The starting design is an 86-residue minibinder that lays its first and third helices against a largely helical patch of a bacterial MmcQ/YjbR family DNA-binding protein. Nothing here has been assayed: the structures and all effects on binding are model predictions.

Target sequence: MAKAKRHTPRKTKAKRGVNYARVQEIARELPGVEDSTSYGTPALKVRGTLLARLKEDGETLVLKTTFTDRELLLGAAPDVFYLTDHYLKYPWILVRLPQIDESFLRELMAEAWQLSAPASLVKEREKG

Starting binder: QPPRWTASSMIRRLLFILRLLRRFGRGRGGSEEGAELQREILRLYERVAARLEESGDAGKEVSPDEQEELERLIREYRRFLARRRQ

Predicted complex (target, then binder):
Amino acid sequence: MAKAKRHTPRKTKAKRGVNYARVQEIARELPGVEDSTSYGTPALKVRGTLLARLKEDGETLVLKTTFTDRELLLGAAPDVFYLTDHYLKYPWILVRLPQIDESFLRELMAEAWQLSAPASLVKEREKG
Amino acid sequence: QPPRWTASSMIRRLLFILRLLRRFGRGRGGSEEGAELQREILRLYERVAARLEESGDAGKEVSPDEQEELERLIREYRRFLARRRQ
Repeated sequence: MAKAKRHTPRKTKAKRGVNYARVQEIARELPGVEDSTSYGTPALKVRGTLLARLKEDGETLVLKTTFTDRELLLGAAPDVFYLTDHYLKYPWILVRLPQIDESFLRELMAEAWQLSAPASLVKEREKG
Repeated sequence: QPPRWTASSMIRRLLFILRLLRRFGRGRGGSEEGAELQREILRLYERVAARLEESGDAGKEVSPDEQEELERLIREYRRFLARRRQ
């Protein structure tokens, strides 16, 4: 009878998987982000700087990161994050949208925004 | 040259690593190694956060010892995850 408390696994409210429309909604909450295109697929830019783009498969987001953070993410969840040779020298990571939960994507989008936005816009947001 | 870590940037990085361990580091073979790593990261976080609260200088560089400890913890994190994939 007392063993029921062990049934709160880390699978609480599994909100895995987002689509690109939801990515766009999250991105529009960030200052200065606009929908765009890059090589014929949808993209997100902040003041003209590429923040993210959708791959041709419609399910993989190429997202701005740092080399350190990319290494941490690839190690932590290779079923969600991956890299191809094309991006090896550039600070981008590939995200399998069906595999990522929305709250974590929101965190990563905010980090990508901070990396891509002009310093003046970042400082303006920090002030309030 | 290693990156310069300020108190605020180190706190952000430590919290990011803890979040990754929480989200992706459990349920894979029951290793106590991950729990010890989380505790070490939390101890460094608490030390830097306490100093930041005392000084109020989020832009001040962390000590060389703290920077070295973070780099060691990142290496241990990488090893931990690599072993779990084997």

On the binder's first helix, Phe16, Leu20 and Phe24 cover a hydrophobic surface that includes the target's Leu72, Leu73 and Phe104, while arginines pair with surrounding acidic residues. The third helix runs past target residues 71 to 76. Each step alters the baseline, the best binder so far.

We begin with R23K on the first helix, where the arginine forms salt bridges with target Asp101 and Glu107, hydrogen-bonds to Ser103 and leans on Phe104. Against the baseline, the variant is probably an equally good binder. Lysine keeps only the Asp101 and Phe104 contacts, while binder Ile17 reaches target Leu72. A long, positive side chain may be enough here, but the baseline stays.

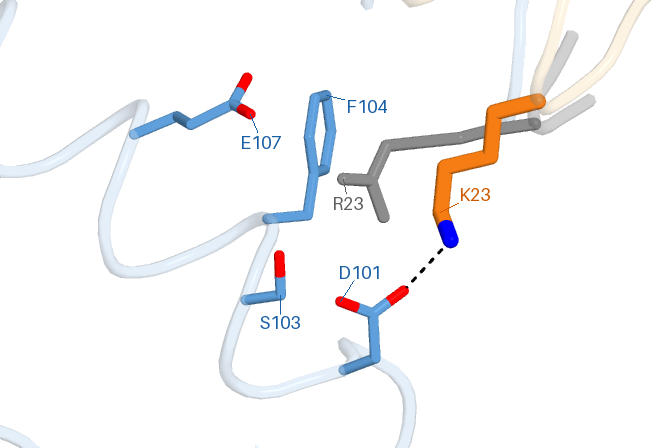
R23K beside target Asp101, Ser103, Phe104 and Glu107, with the old side chain gray, the new one orange and target residues blue. These views use one predicted model apiece and draw its polar contacts as dashes; the description keeps to bonds found in a majority of the models.

R28L replaces a loop arginine that has no lasting contact with the target. It probably makes no difference to binding. Leucine stays clear of the target too, and is not kept.

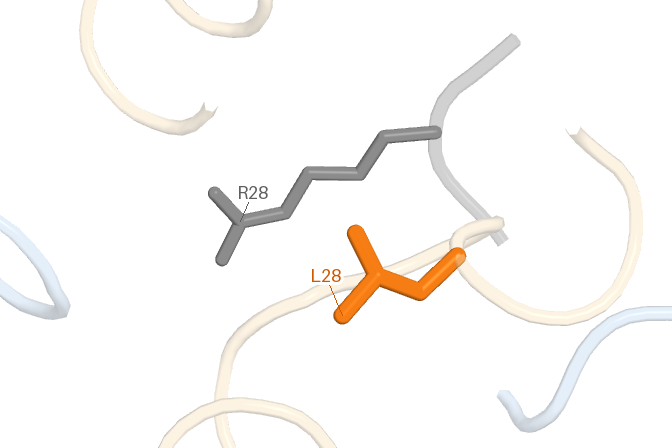
R28L, with the old binder laid onto the new pose and no target residue close enough to draw.

F16W enlarges a ring nestled among the target's Asp69, Leu72, Leu73 and Leu108. Predicted affinity comes out lower. The model can no longer place the binder reliably, perhaps because tryptophan is too bulky for this pocket.

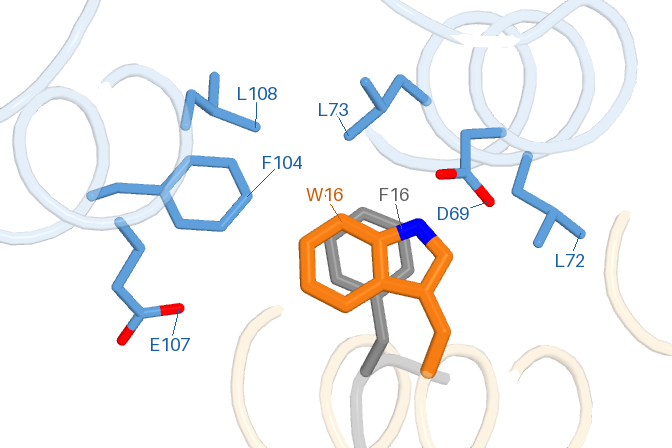
F16W with target Asp69, Leu72, Leu73, Phe104, Glu107 and Leu108.

R78E reverses a third-helix charge that forms a salt bridge with target Glu71. The predicted effect on binding is neutral. Two negative charges now sit close together, which suggests that the original pairing matters little, although a new bridge from binder Arg19 to target Glu111 may compensate. Arg78 stays.

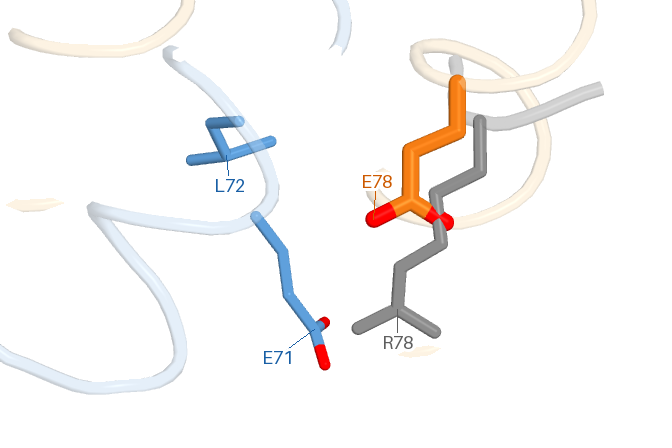
R78E near target Glu71 and Leu72.

R13P removes the first-helix arginine paired with target Asp69. This variant is probably a stronger binder than the baseline, and replaces it. Proline only grazes target Thr68 and Leu72, but binder Arg12 takes over the Asp69 bridge while losing its hydrogen bond to Gln114. The binder's Ile17 and Ile74 also meet Leu72. Removing a long side chain may let the helices settle closer.

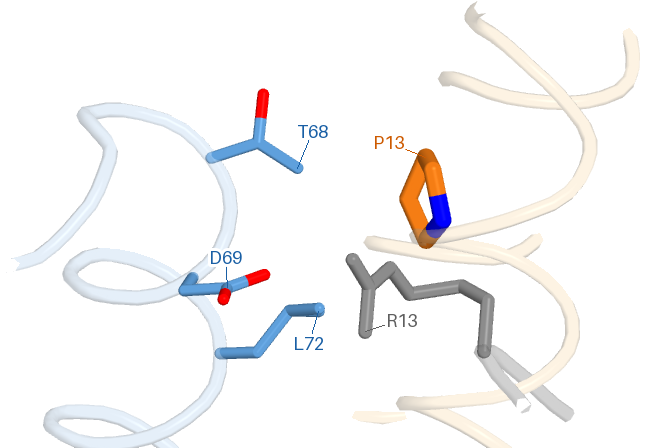
R13P with target Thr68, Asp69 and Leu72.

Y77K swaps out a third-helix tyrosine that rests against target Leu72 and hydrogen-bonds to its backbone. It probably impairs binding severely. No dependable pose emerges. A flexible, charged lysine is presumably a poor stand-in for a ring that both covers the leucine and positions a hydroxyl group.

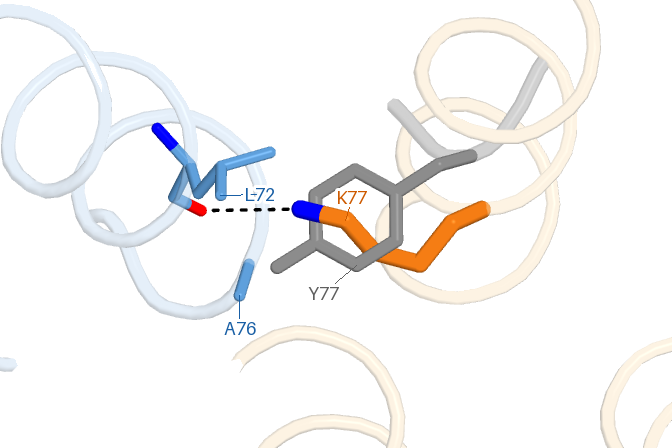
Y77K near target Leu72 and Ala76.

L20Y and Q86D come together. Leu20 sits against the target's Leu72 and Phe104, while Gln86, at the binder's tip, has no stable contact. Predicted affinity falls sharply, and the pose becomes uncertain. Crowding by tyrosine in the hydrophobic center is the likelier cause, though the two substitutions cannot be separated.

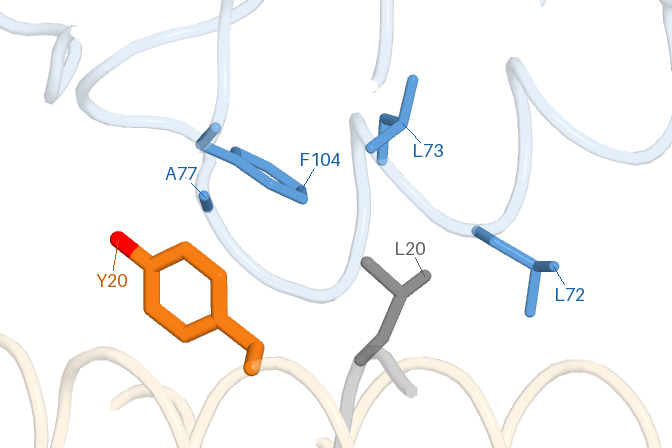
L20Y among target Leu72, Leu73, Ala77 and Phe104.

R85Y changes the end of the third helix, where arginine lies against target Pro78. The computed effect on binding is unfavorable. Tyrosine still touches Pro78, so that contact does not explain the loss. Arginine's charge may matter, or its ability to hydrogen-bond to the target's Gly75 backbone, as it does in the starting design.

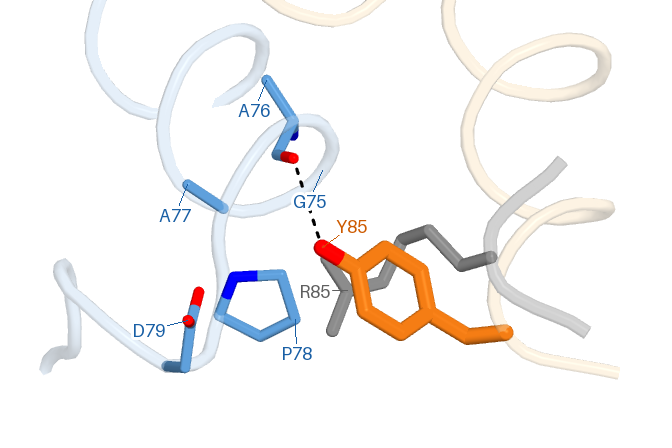
R85Y near target Gly75, Ala76, Ala77, Pro78 and Asp79, with the old binder laid onto the new pose.

R85I puts a short, branched side chain in place of the same arginine beside Pro78. The variant is probably a weaker binder than the baseline. Isoleucine makes no sustained target contact. Both replacements fit the idea that this position benefits from a long side chain with a charged tip.

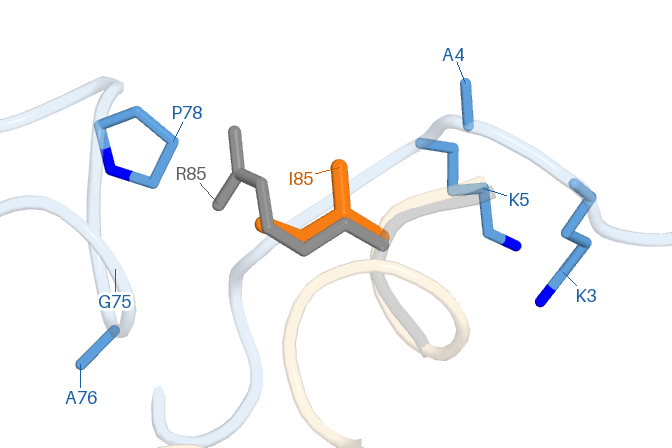
R85I with target Lys3, Ala4, Lys5, Gly75, Ala76 and Pro78, the old binder laid onto the new pose.

L20M and F24W alter neighboring turns of the first helix. Leu20 contacts target Leu72 and Phe104, and Phe24 contacts Ala76, Ala77 and Phe104. The pair probably weakens binding greatly. The model finds no convincing placement, so this surface may be sensitive to shape as well as hydrophobicity. Either substitution could be responsible.

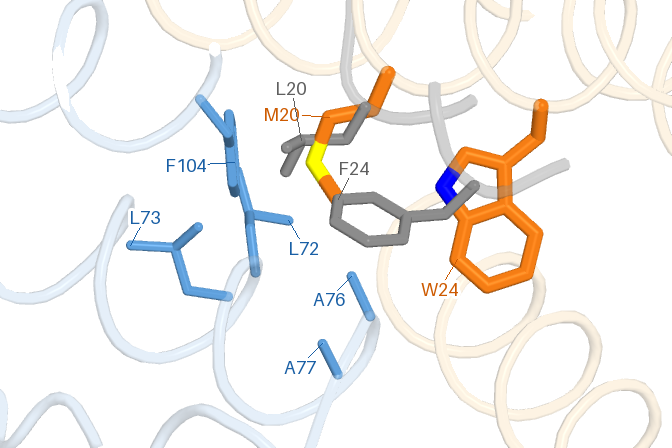
L20M and F24W with target Leu72, Leu73, Ala76, Ala77 and Phe104, the variant laid onto the earlier design's pose.

F16M and I17M replace the ring in the target's Asp69, Leu72, Leu73 and Leu108 pocket and the adjacent isoleucine on Leu72. Affinity is predicted to rise, and both enter the baseline. The methionines keep the same partners. Binder Pro13 settles against target Thr68, while binder Arg12 trades its Asp69 salt bridge for close packing with Asp69 and Leu115. Flexible side chains may fit this surface better, though neither methionine can be credited alone.

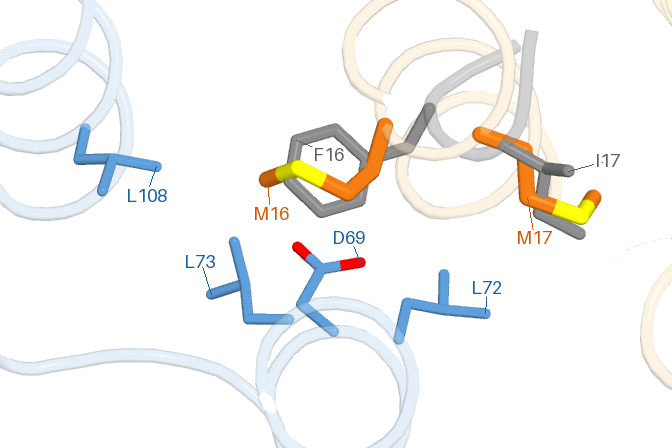
F16M and I17M against target Asp69, Leu72, Leu73 and Leu108.

L15R puts a charge at a first-helix position with no regular target contact. The predicted effect is favorable for binding, and the substitution is carried forward. Arg15 forms a salt bridge with target Glu111, apparently making use of an acidic partner that leucine could not engage.

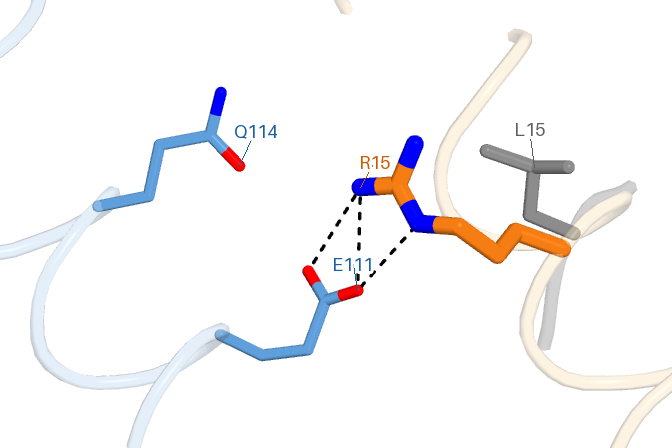
L15R beside target Glu111 and Gln114.

R43A and R78L remove two binder arginines: Arg43, on the second helix and out of contact, and Arg78, which now only brushes target Glu71. The variant probably binds as well as the baseline, which stays. Ala43 remains off the interface, Leu78 rests against Glu71, and binder Arg19 shifts some packing from target Glu111 to Phe104. These look like exchanges of little net value.

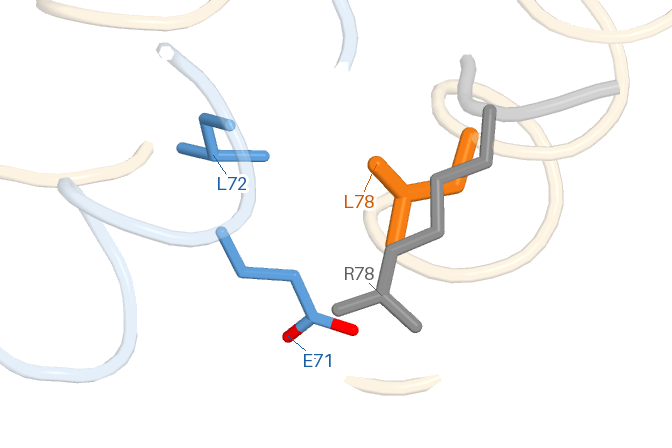
R78L near target Glu71 and Leu72.

R78L alone then replaces that loose contact with Glu71. It probably leaves binding unchanged, and is not adopted. Leucine touches both target Glu71 and Leu72, yet with positive, negative and nonpolar residues all faring alike, position 78 seems to contribute little.

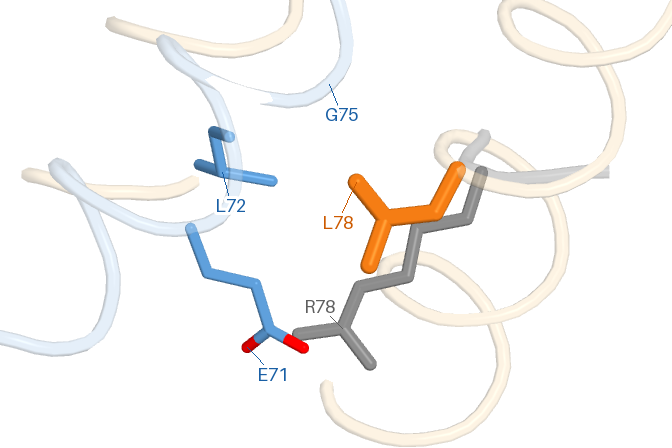
R78L with target Glu71, Leu72 and Gly75.

P13A exchanges the proline lying against target Thr68 for alanine. Modelled affinity is about the same, so proline stays. Alanine skims target Thr68, Asp69 and Leu72. This suggests that the earlier gain came from shedding arginine more than from anything special about proline.

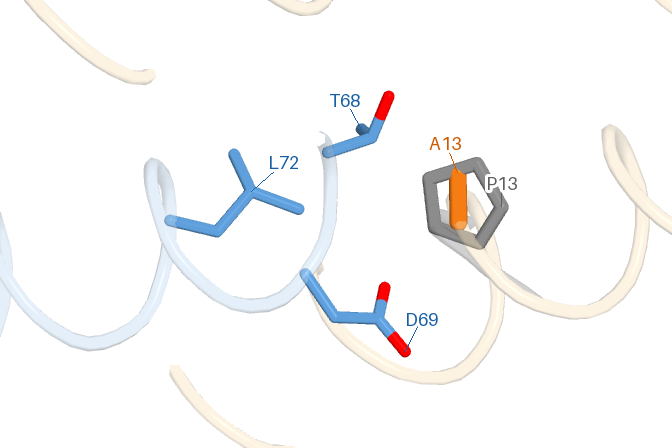
P13A with target Thr68, Asp69 and Leu72.

R19W replaces a first-helix arginine that lies along target Glu107 and Glu111 and forms salt bridges with both. The expected effect on binding is unfavorable. Tryptophan contacts Phe104 and Glu107 but cannot pair with their neighborhood's negative charges, and binder Arg23 loses its own bridge to Glu107. Aromatic contact seems a poor trade for this network.

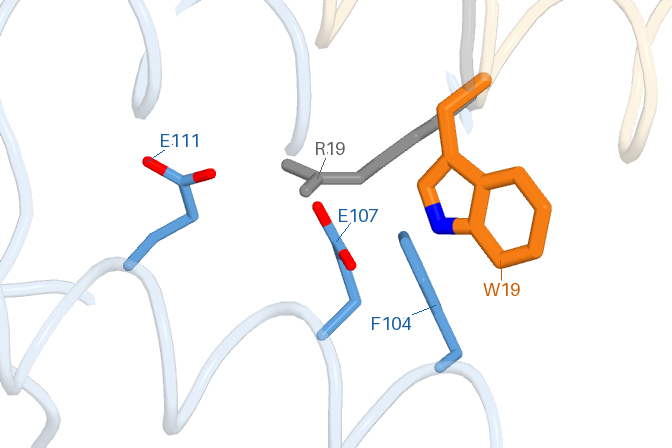
R19W among target Phe104, Glu107 and Glu111.

R12K keeps the charge of an arginine that bridges to target Glu111, hydrogen-bonds to Gln114 and fits against Asp69 and Leu115. Compared with the baseline, the variant is probably the weaker binder. Lysine makes only glancing contact with those residues. Arginine's reach and broad, hydrogen-bonding guanidinium group seem to matter beyond its charge.

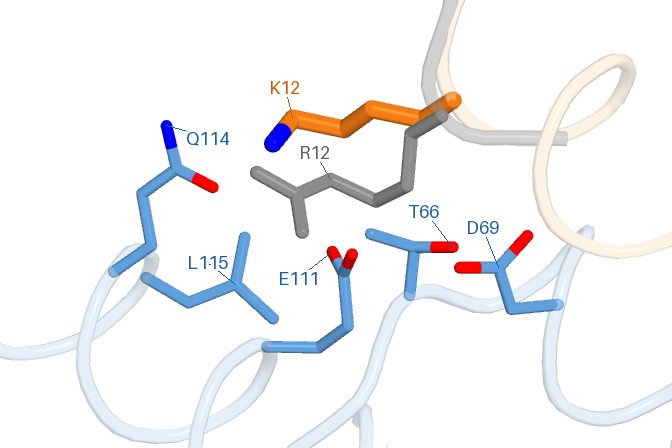
R12K with target Thr66, Asp69, Glu111, Gln114 and Leu115.

R72A trims a third-helix arginine that does not engage the target. It probably has no effect on binding. Alanine is likewise out of contact, and the baseline stands.

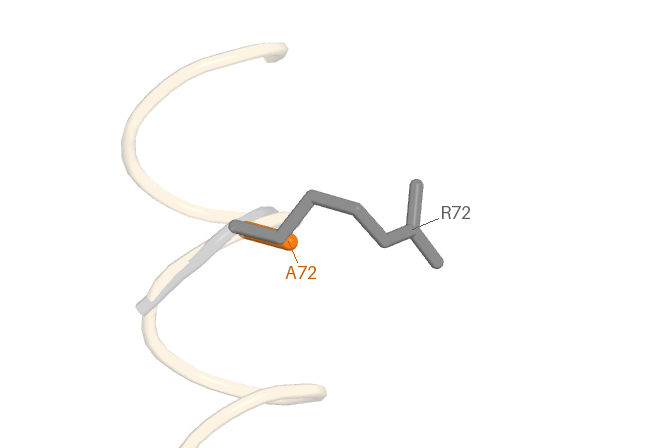
R72A, with no target residue close enough to draw.

The best design overall carries R13P, L15R, F16M and I17M. It is predicted to bind far better than the start, with a confidently modelled interface.

Final binder: QPPRWTASSMIRPLRMMLRLLRRFGRGRGGSEEGAELQREILRLYERVAARLEESGDAGKEVSPDEQEELERLIREYRRFLARRRQ

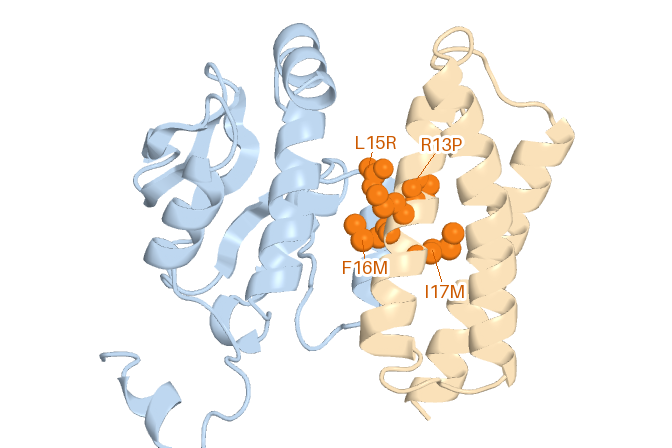
The final complex, with the target pale blue, the binder pale orange and side chains that differ from the start as orange spheres.

For this target, the predictions favor a well-fitted hydrophobic center bordered by positive charge. Binder Met16, Met17, Leu20 and Phe24 cover the target's Leu72, Leu73, Phe104 and Leu108, with Tyr77 adding a ring and a backbone hydrogen bond at Leu72. Along the acidic rim, they favor arginine at binder positions 12, 15 and 19, facing target Glu111 and Glu107, and either arginine or lysine at 23, facing Asp101. Position 13 does best with a compact residue, and 85 with arginine near target Gly75 and Pro78.

The predictions argue against tryptophan at binder positions 16 or 19, lysine at 12 or 77, and tyrosine or isoleucine at 85. Changes at 20 and 24 also look risky, though they were tried only in double substitutions. Positions 28, 43, 72 and 78 tolerate the changes tried, with no predicted gain.